Client: The target is an HNH domain-containing protein from Betaproteobacteria, possibly a single domain of it.

Target sequence: MTPEQFVKQFRWSLETFQVAREAQFRCVYCGHSFFDSVDAWTQFNVDHLRPGSAGERDERAENKVAACWTCNKLKSNFDPGEGVAEANRDDLIGIAKEFIEKARQVRNAKVVAMREASRKLI

Starting minibinder: VPSAENLSPRERRASERHADHLFREEYSEKDSPAIQRAVLETLRDLFPEFAARFERALEELDRR

Predicted structure:
Amino acid sequence: MTPEQFVKQFRWSLETFQVAREAQFRCVYCGHSFFDSVDAWTQFNVDHLRPGSAGERDERAENKVAACWTCNKLKSNFDPGEGVAEANRDDLIGIAKEFIEKARQVRNAKVVAMREASRKLI
Amino acid sequence: VPSAENLSPRERRASERHADHLFREEYSEKDSPAIQRAVLETLRDLFPEFAARFERALEELDRR
């Protein structure tokens, strides 16, 4: 199957296909495959590695990665390149991955606390 | 495994940016004390090089 045939079947842009293909159809941050389930597939997003400000976001392909919705939310507007000299794409992915891993731990602690509180609801 | 005492100045600055971003994103004085504590304790553990900062915030929380 050619890339053009693939994008036609899924109504993707060719660019979206190339972003997903380069990531081997996995989230670059957590590594989960988008093919694992309907839920995993629905989580597919194109994340801007350096988020930038509105209207000034770098739209070049090198600033785009495949990421699941959860990792995208945990990354939020964190800029992995802020204060970092001469970081290449892989460096930025690694920095963002480390940040996301810490963000996940903080969010998990909040969820645990919220679960405990929910058991006291009347 | 690196500890808080072994960070280079560059590593410390990067860690501080991570801690500041997570604190800004996840901590709110409007949350319940249980949620505030969960966030502060986790940040203290994740960023031992800034533990004193989060310990002071925990002490402040306990006084309320």

How does the binder sit?

Consultant: Every structure and binding effect discussed here is computed, not measured. The binder uses its second and third helices. On helix 2, His18 and His21 lie against the target's Phe78 and Phe99, Leu22 meets its Phe99, Lys102 and Ala103, and Glu26 forms salt bridges with its Arg107 and Lys110. Helix 3 follows the target from Lys102 to Met114. This design is our first reference, which a variant displaces only by improving on it.

Client: What do Glu26Asp and Ile35Val do together?

Consultant: They are predicted to be neutral. The shorter aspartate keeps both salt bridges, while valine still touches the target's Lys110 but loses Met114. Neither replacement is kept.

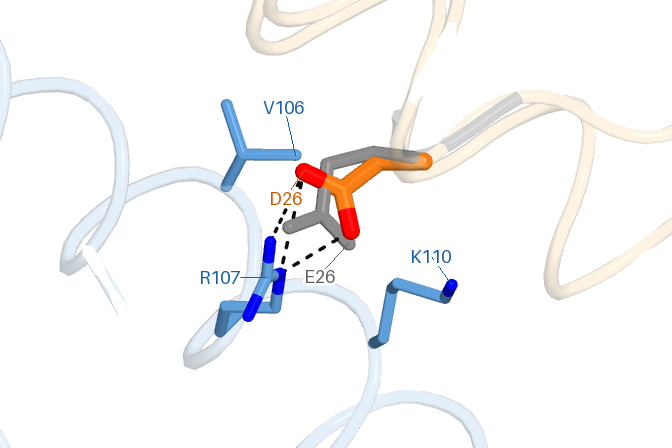
Glu26Asp beside target Val106, Arg107 and Lys110, with the old side chain gray, the new one orange and target residues blue. Throughout, dashed lines are the polar contacts of just the one model drawn; the description keeps to bonds found in a majority of the models.

Client: And Ile35Met alone?

Consultant: This too is predicted to be neutral. On helix 3, methionine stays against the target's Lys110 and trades Met114 for Ala113, apparently an even exchange.

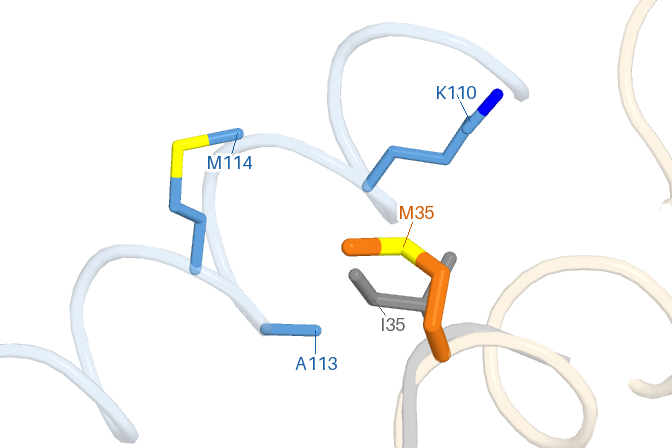
Ile35Met with target Lys110, Ala113 and Met114.

Client: What about His21Trp with Ala38Leu?

Consultant: The pair is predicted to be deleterious. Tryptophan keeps the target's Phe78 and Phe99 but loses the hydrogen bond to Asn77. Leucine still meets target Ala109, yet the binder's nearby Ile35 and Val39 lose contacts. Either replacement could be responsible.

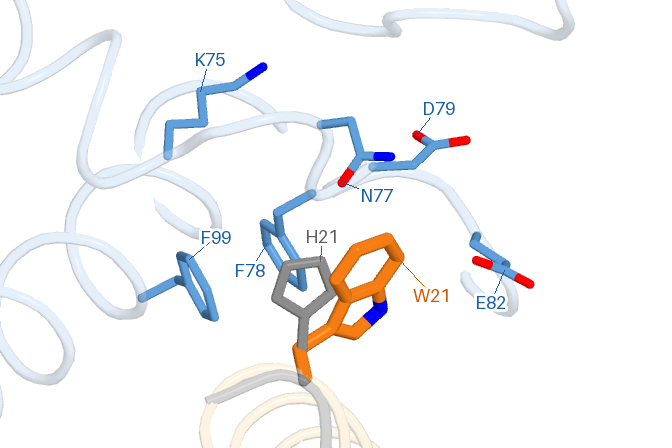
His21Trp with target Asn77, Phe78 and Phe99.

Client: How does Leu22Trp fare?

Consultant: It is predicted to be strongly deleterious. Leucine fits among the target's Phe99, Lys102 and Ala103, and the double ring is probably too large there. The variant cannot be placed reliably, so its contacts are unknown.

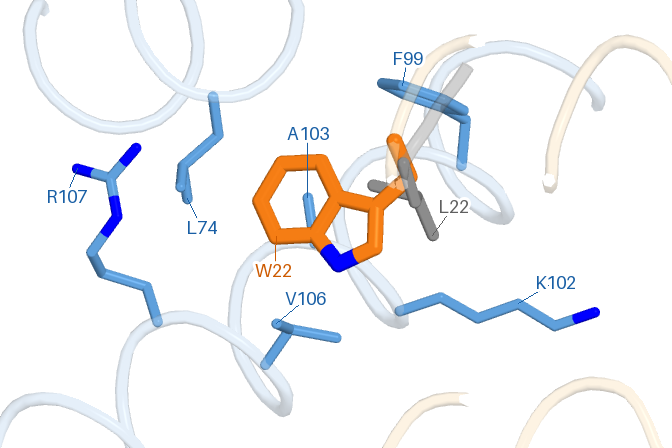
Leu22Trp with target Phe99, Lys102, Ala103 and Val106.

Client: And Asp31Asn, in the binder's loop?

Consultant: The prediction is neutral. Aspartate only grazes the target's Lys110 and asparagine makes no lasting contact, so this charge seems to contribute little.

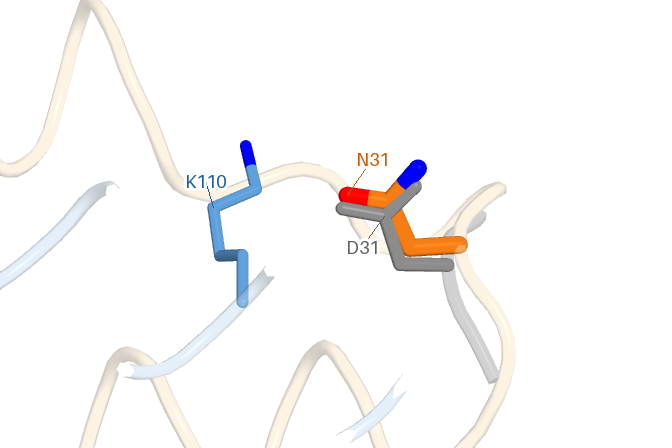
Asp31Asn with target Lys110.

Client: What does Leu22Tyr do?

Consultant: It is predicted to be deleterious. Tyrosine keeps leucine's partners and adds a hydrogen bond to the backbone of target Phe99. However, binder Val39 loses target Val106, and binder Phe47 loses target Lys102. The ring may prop the surfaces apart, costing more than the bond returns.

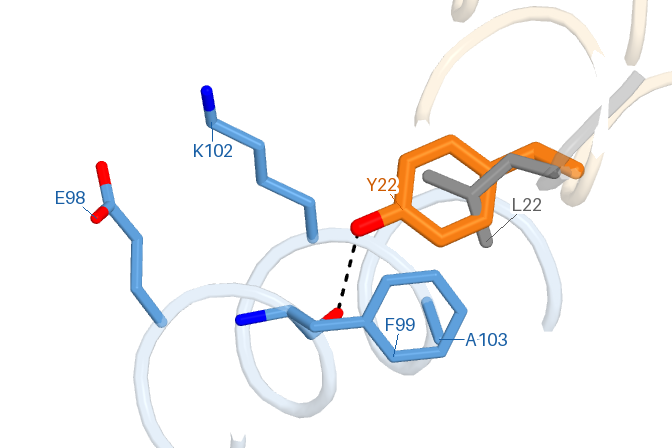
Leu22Tyr with target Phe99, Lys102 and Ala103.

Client: What about His18Ala?

Consultant: This replacement is predicted to be beneficial, and the variant becomes the reference. Alanine keeps the target's Phe99 and gives up Phe78. A lost contact does not explain a gain, though histidine's polar ring may be poorly suited to this aromatic patch.

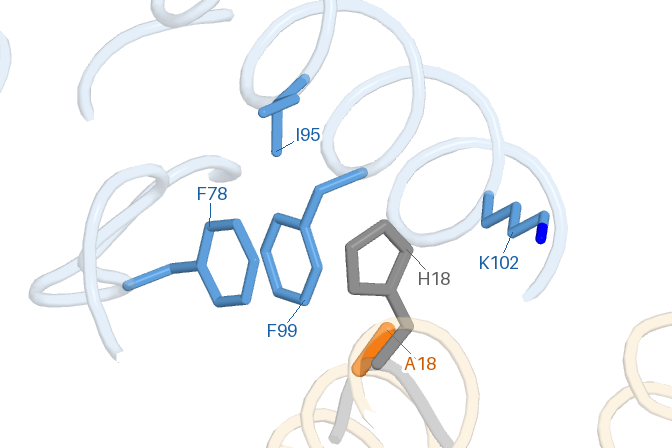
His18Ala with target Phe78, Ile95 and Phe99.

Client: From there, Ala18Met with Tyr27Phe?

Consultant: Together they are predicted to be beneficial, and both enter the reference. Methionine reaches the target's Phe78 and Glu98 as well as Phe99, and a flexible, nonpolar chain plausibly suits those rings. Binder position 27, in the loop, has no stable target contact before or after, but the two effects cannot be separated.

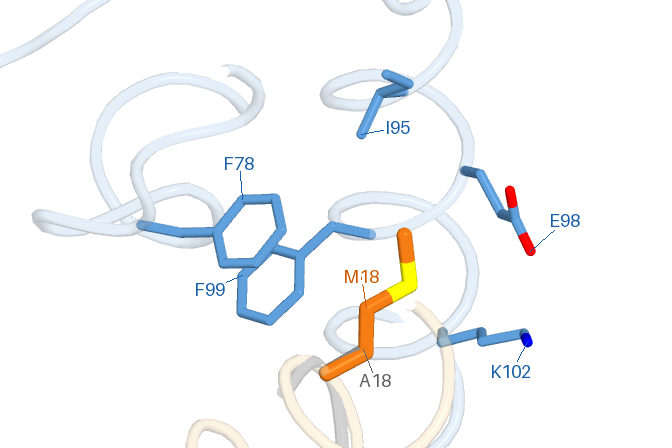
Ala18Met with target Phe78, Glu98 and Phe99.

Client: How do Arg17Tyr and Thr42Leu compare with that?

Consultant: They are predicted to be deleterious. Tyrosine, on helix 2, moves a hydrogen bond from the backbone of target Glu82 to that of Asp79 and touches Phe78. Leucine keeps the target's Gln105 and Val106, but its helix 3 neighbours Ala38 and Leu46 lose contacts. That suggests crowding, although neither replacement is isolated.

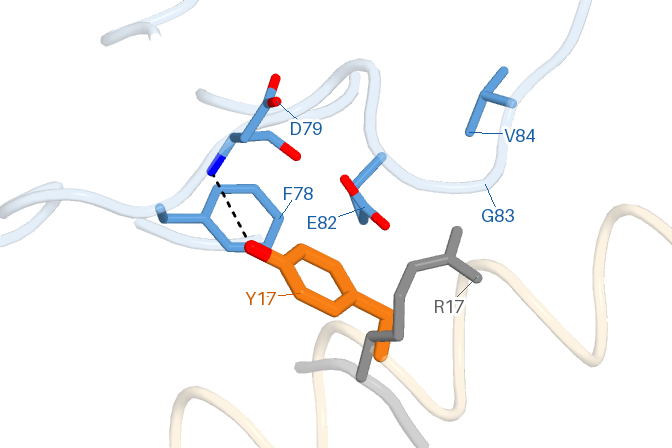
Arg17Tyr with target Phe78, Asp79 and Glu82.

Client: And Met18Leu with Glu25Trp?

Consultant: This variant is predicted to be deleterious. Leucine has the same partners as methionine. Tryptophan rests on the target's Ser76 without glutamate's hydrogen bond, and binder His21 loses its bond to target Asn77. These polar losses may be the cause, though leucine could contribute.

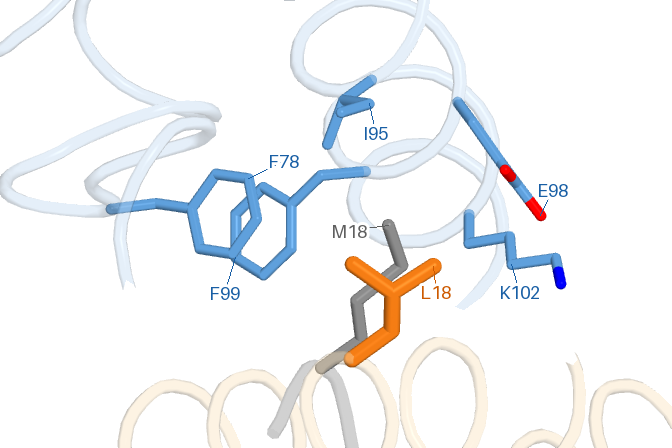
Met18Leu with target Phe78, Glu98 and Phe99.

Client: What happens with His21Trp and Glu26Lys?

Consultant: The predicted effect is deleterious. Tryptophan again forfeits the bond to target Asn77. Lysine removes the salt bridges from position 26 and puts a positive charge near the target's Arg107. Both are plausible costs, and a new bridge from binder Asp31 to target Lys110 does not appear to offset them.

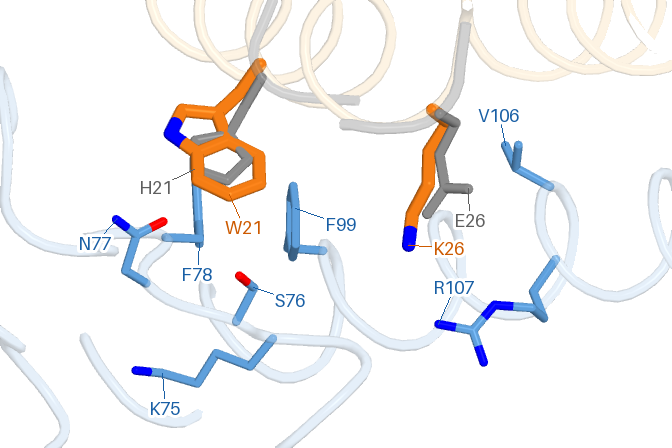
His21Trp and Glu26Lys with target Asn77, Phe78, Phe99, Val106 and Arg107.

Client: What about Leu22Val?

Consultant: It is predicted to be neutral, so leucine stays. Valine holds the target's Phe99 and Ala103 and exchanges Lys102 for Val106. This site seems to accept a smaller aliphatic side chain more readily than a large ring.

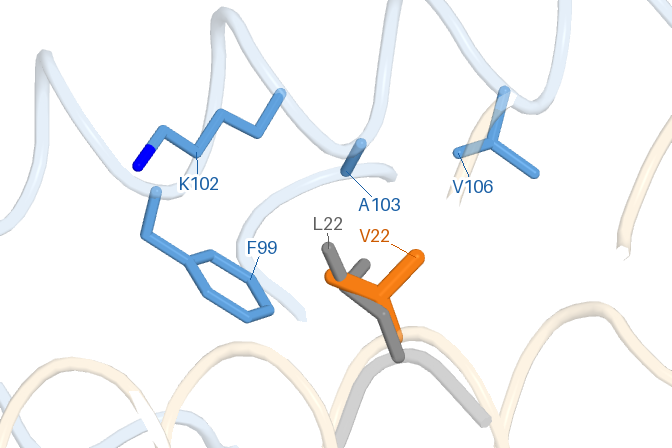
Leu22Val with target Phe99, Lys102, Ala103 and Val106.

Client: And Ile35Trp?

Consultant: Neutral is again the prediction. Tryptophan lies against the target's Lys110, as isoleucine does, and adds a hydrogen bond to its backbone. There appears to be room for bulk here, but little reward.

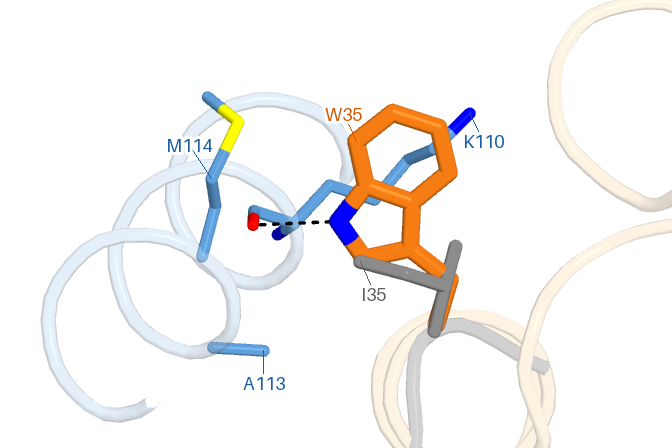
Ile35Trp with target Lys110, Ala113 and Met114.

Client: How about Met18His with Phe23Tyr?

Consultant: That combination is predicted to be deleterious. Histidine keeps the target's Phe78 and Phe99 but loses Glu98, while neither ring at binder position 23 consistently touches the target. This fits the earlier gain on removing histidine, though tyrosine may share the blame.

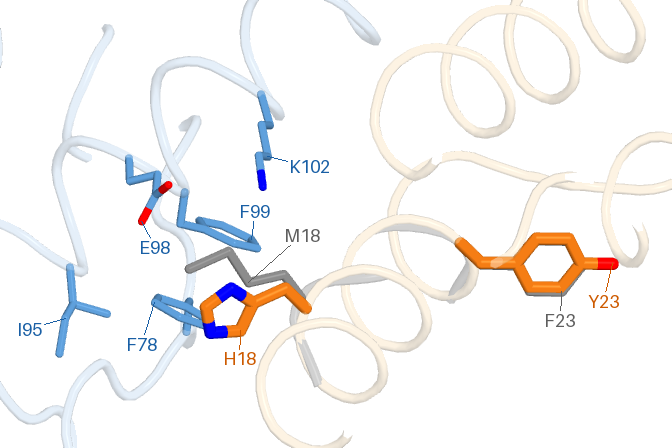
Met18His and Phe23Tyr with target Phe78, Glu98 and Phe99.

Client: What does Thr42Phe do?

Consultant: It is predicted to be strongly deleterious. The ring keeps the target's Gln105 but leaves Val106 for Ala109. Threonine sits midway along the contact face of helix 3, where the helices probably approach too closely for so large a side chain.

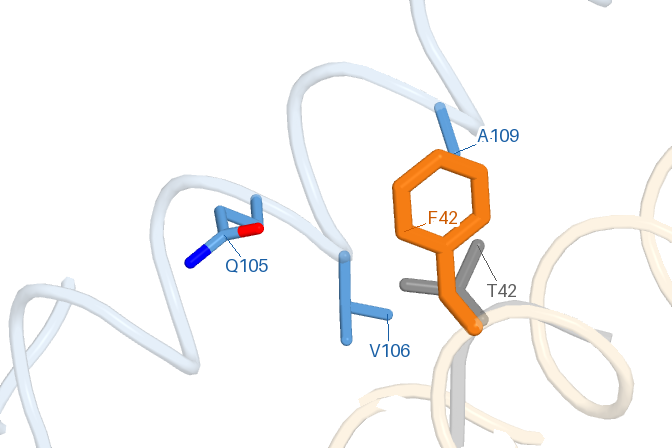
Thr42Phe with target Gln105, Val106 and Ala109.

Client: And Arg10Tyr with Met18Gln?

Consultant: These are predicted to be neutral, leaving the reference unchanged. Binder position 10 only brushes a target loop either way. Glutamine keeps the target's Phe78 and Phe99, loses Glu98 and forms a hydrogen bond to Lys102. Flexibility may therefore matter more at position 18 than being strictly nonpolar.

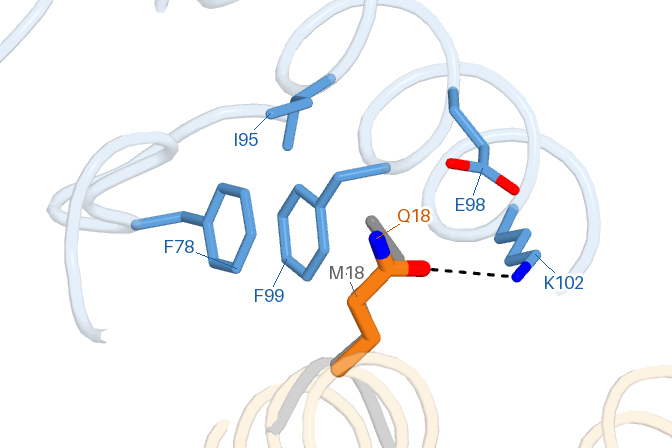
Met18Gln with target Phe78, Phe99 and Lys102.

Client: What about Glu26Met with Ala38Phe?

Consultant: The pair is predicted to be strongly deleterious. Methionine preserves the packing and the backbone hydrogen bond but cannot form salt bridges with the target's Arg107 and Lys110. Phenylalanine meets target Ala113 instead of Ala109, and binder Val39 loses target Val106. Lost charge and added bulk may both matter.

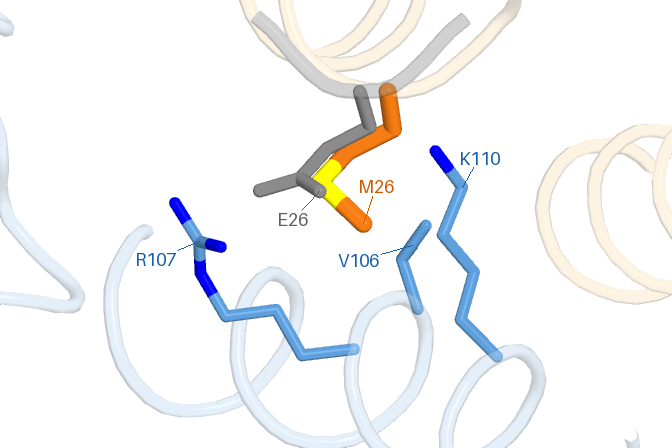
Glu26Met with target Val106, Arg107 and Lys110.

Client: And Ile35Val by itself?

Consultant: It is predicted to be neutral and is not kept. Valine maintains the contact with target Lys110, and binder Arg17 gains a hydrogen bond to the backbone of target Asp79 without evident benefit.

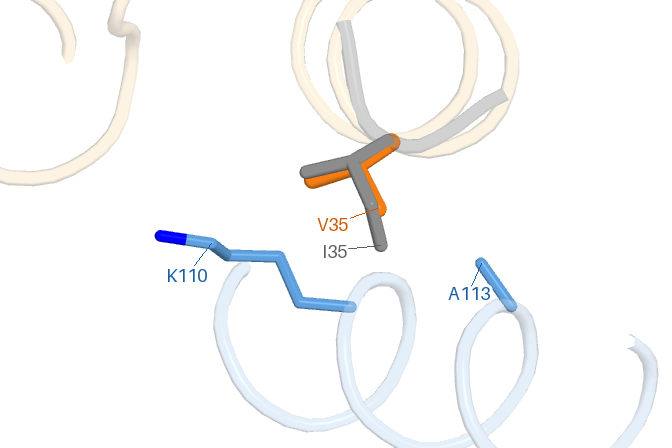
Ile35Val with target Lys110 and Ala113.

Client: Which design is best overall?

Consultant: The one carrying His18Met and Tyr27Phe relative to the start. Together they are predicted to be strongly beneficial, and the interface is modelled with confidence.

Final sequence: VPSAENLSPRERRASERMADHLFREEFSEKDSPAIQRAVLETLRDLFPEFAARFERALEELDRR

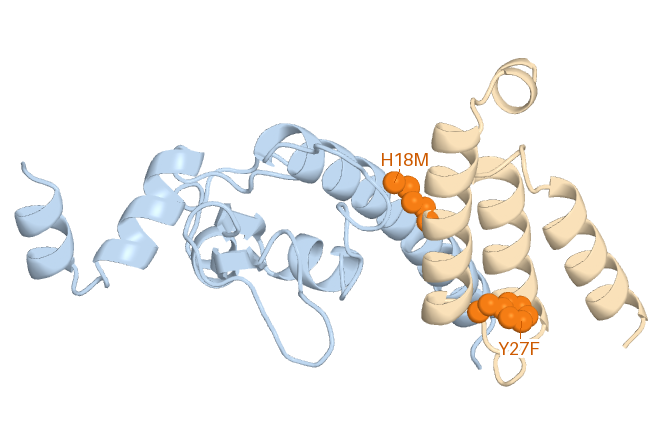
The final complex, with the target pale blue, the binder pale orange and the side chains changed by His18Met and Tyr27Phe as orange spheres.

Client: So what does this target want from a binder?

Consultant: On helix 2, the predictions favor covering the target's Phe78 and Phe99 with a flexible side chain at position 18, methionine or perhaps glutamine, and even alanine does better there than histidine. They favor a modest aliphatic residue, leucine or valine, at 22. They also favor an acid at 26, facing target Arg107 and Lys110, and hydrogen bonds from binder His21 and Glu25 to target Asn77 and Ser76, although the evidence for these three positions comes from paired replacements.

On helix 3, they favor keeping Ala38 and Thr42 small, with the binder's Val39 and Leu43 against target Val106, while position 35 tolerates nonpolar side chains of various sizes. The things to avoid are large rings at 22 and 42, probably bulk at 38, and giving up the polar pairings for extra packing.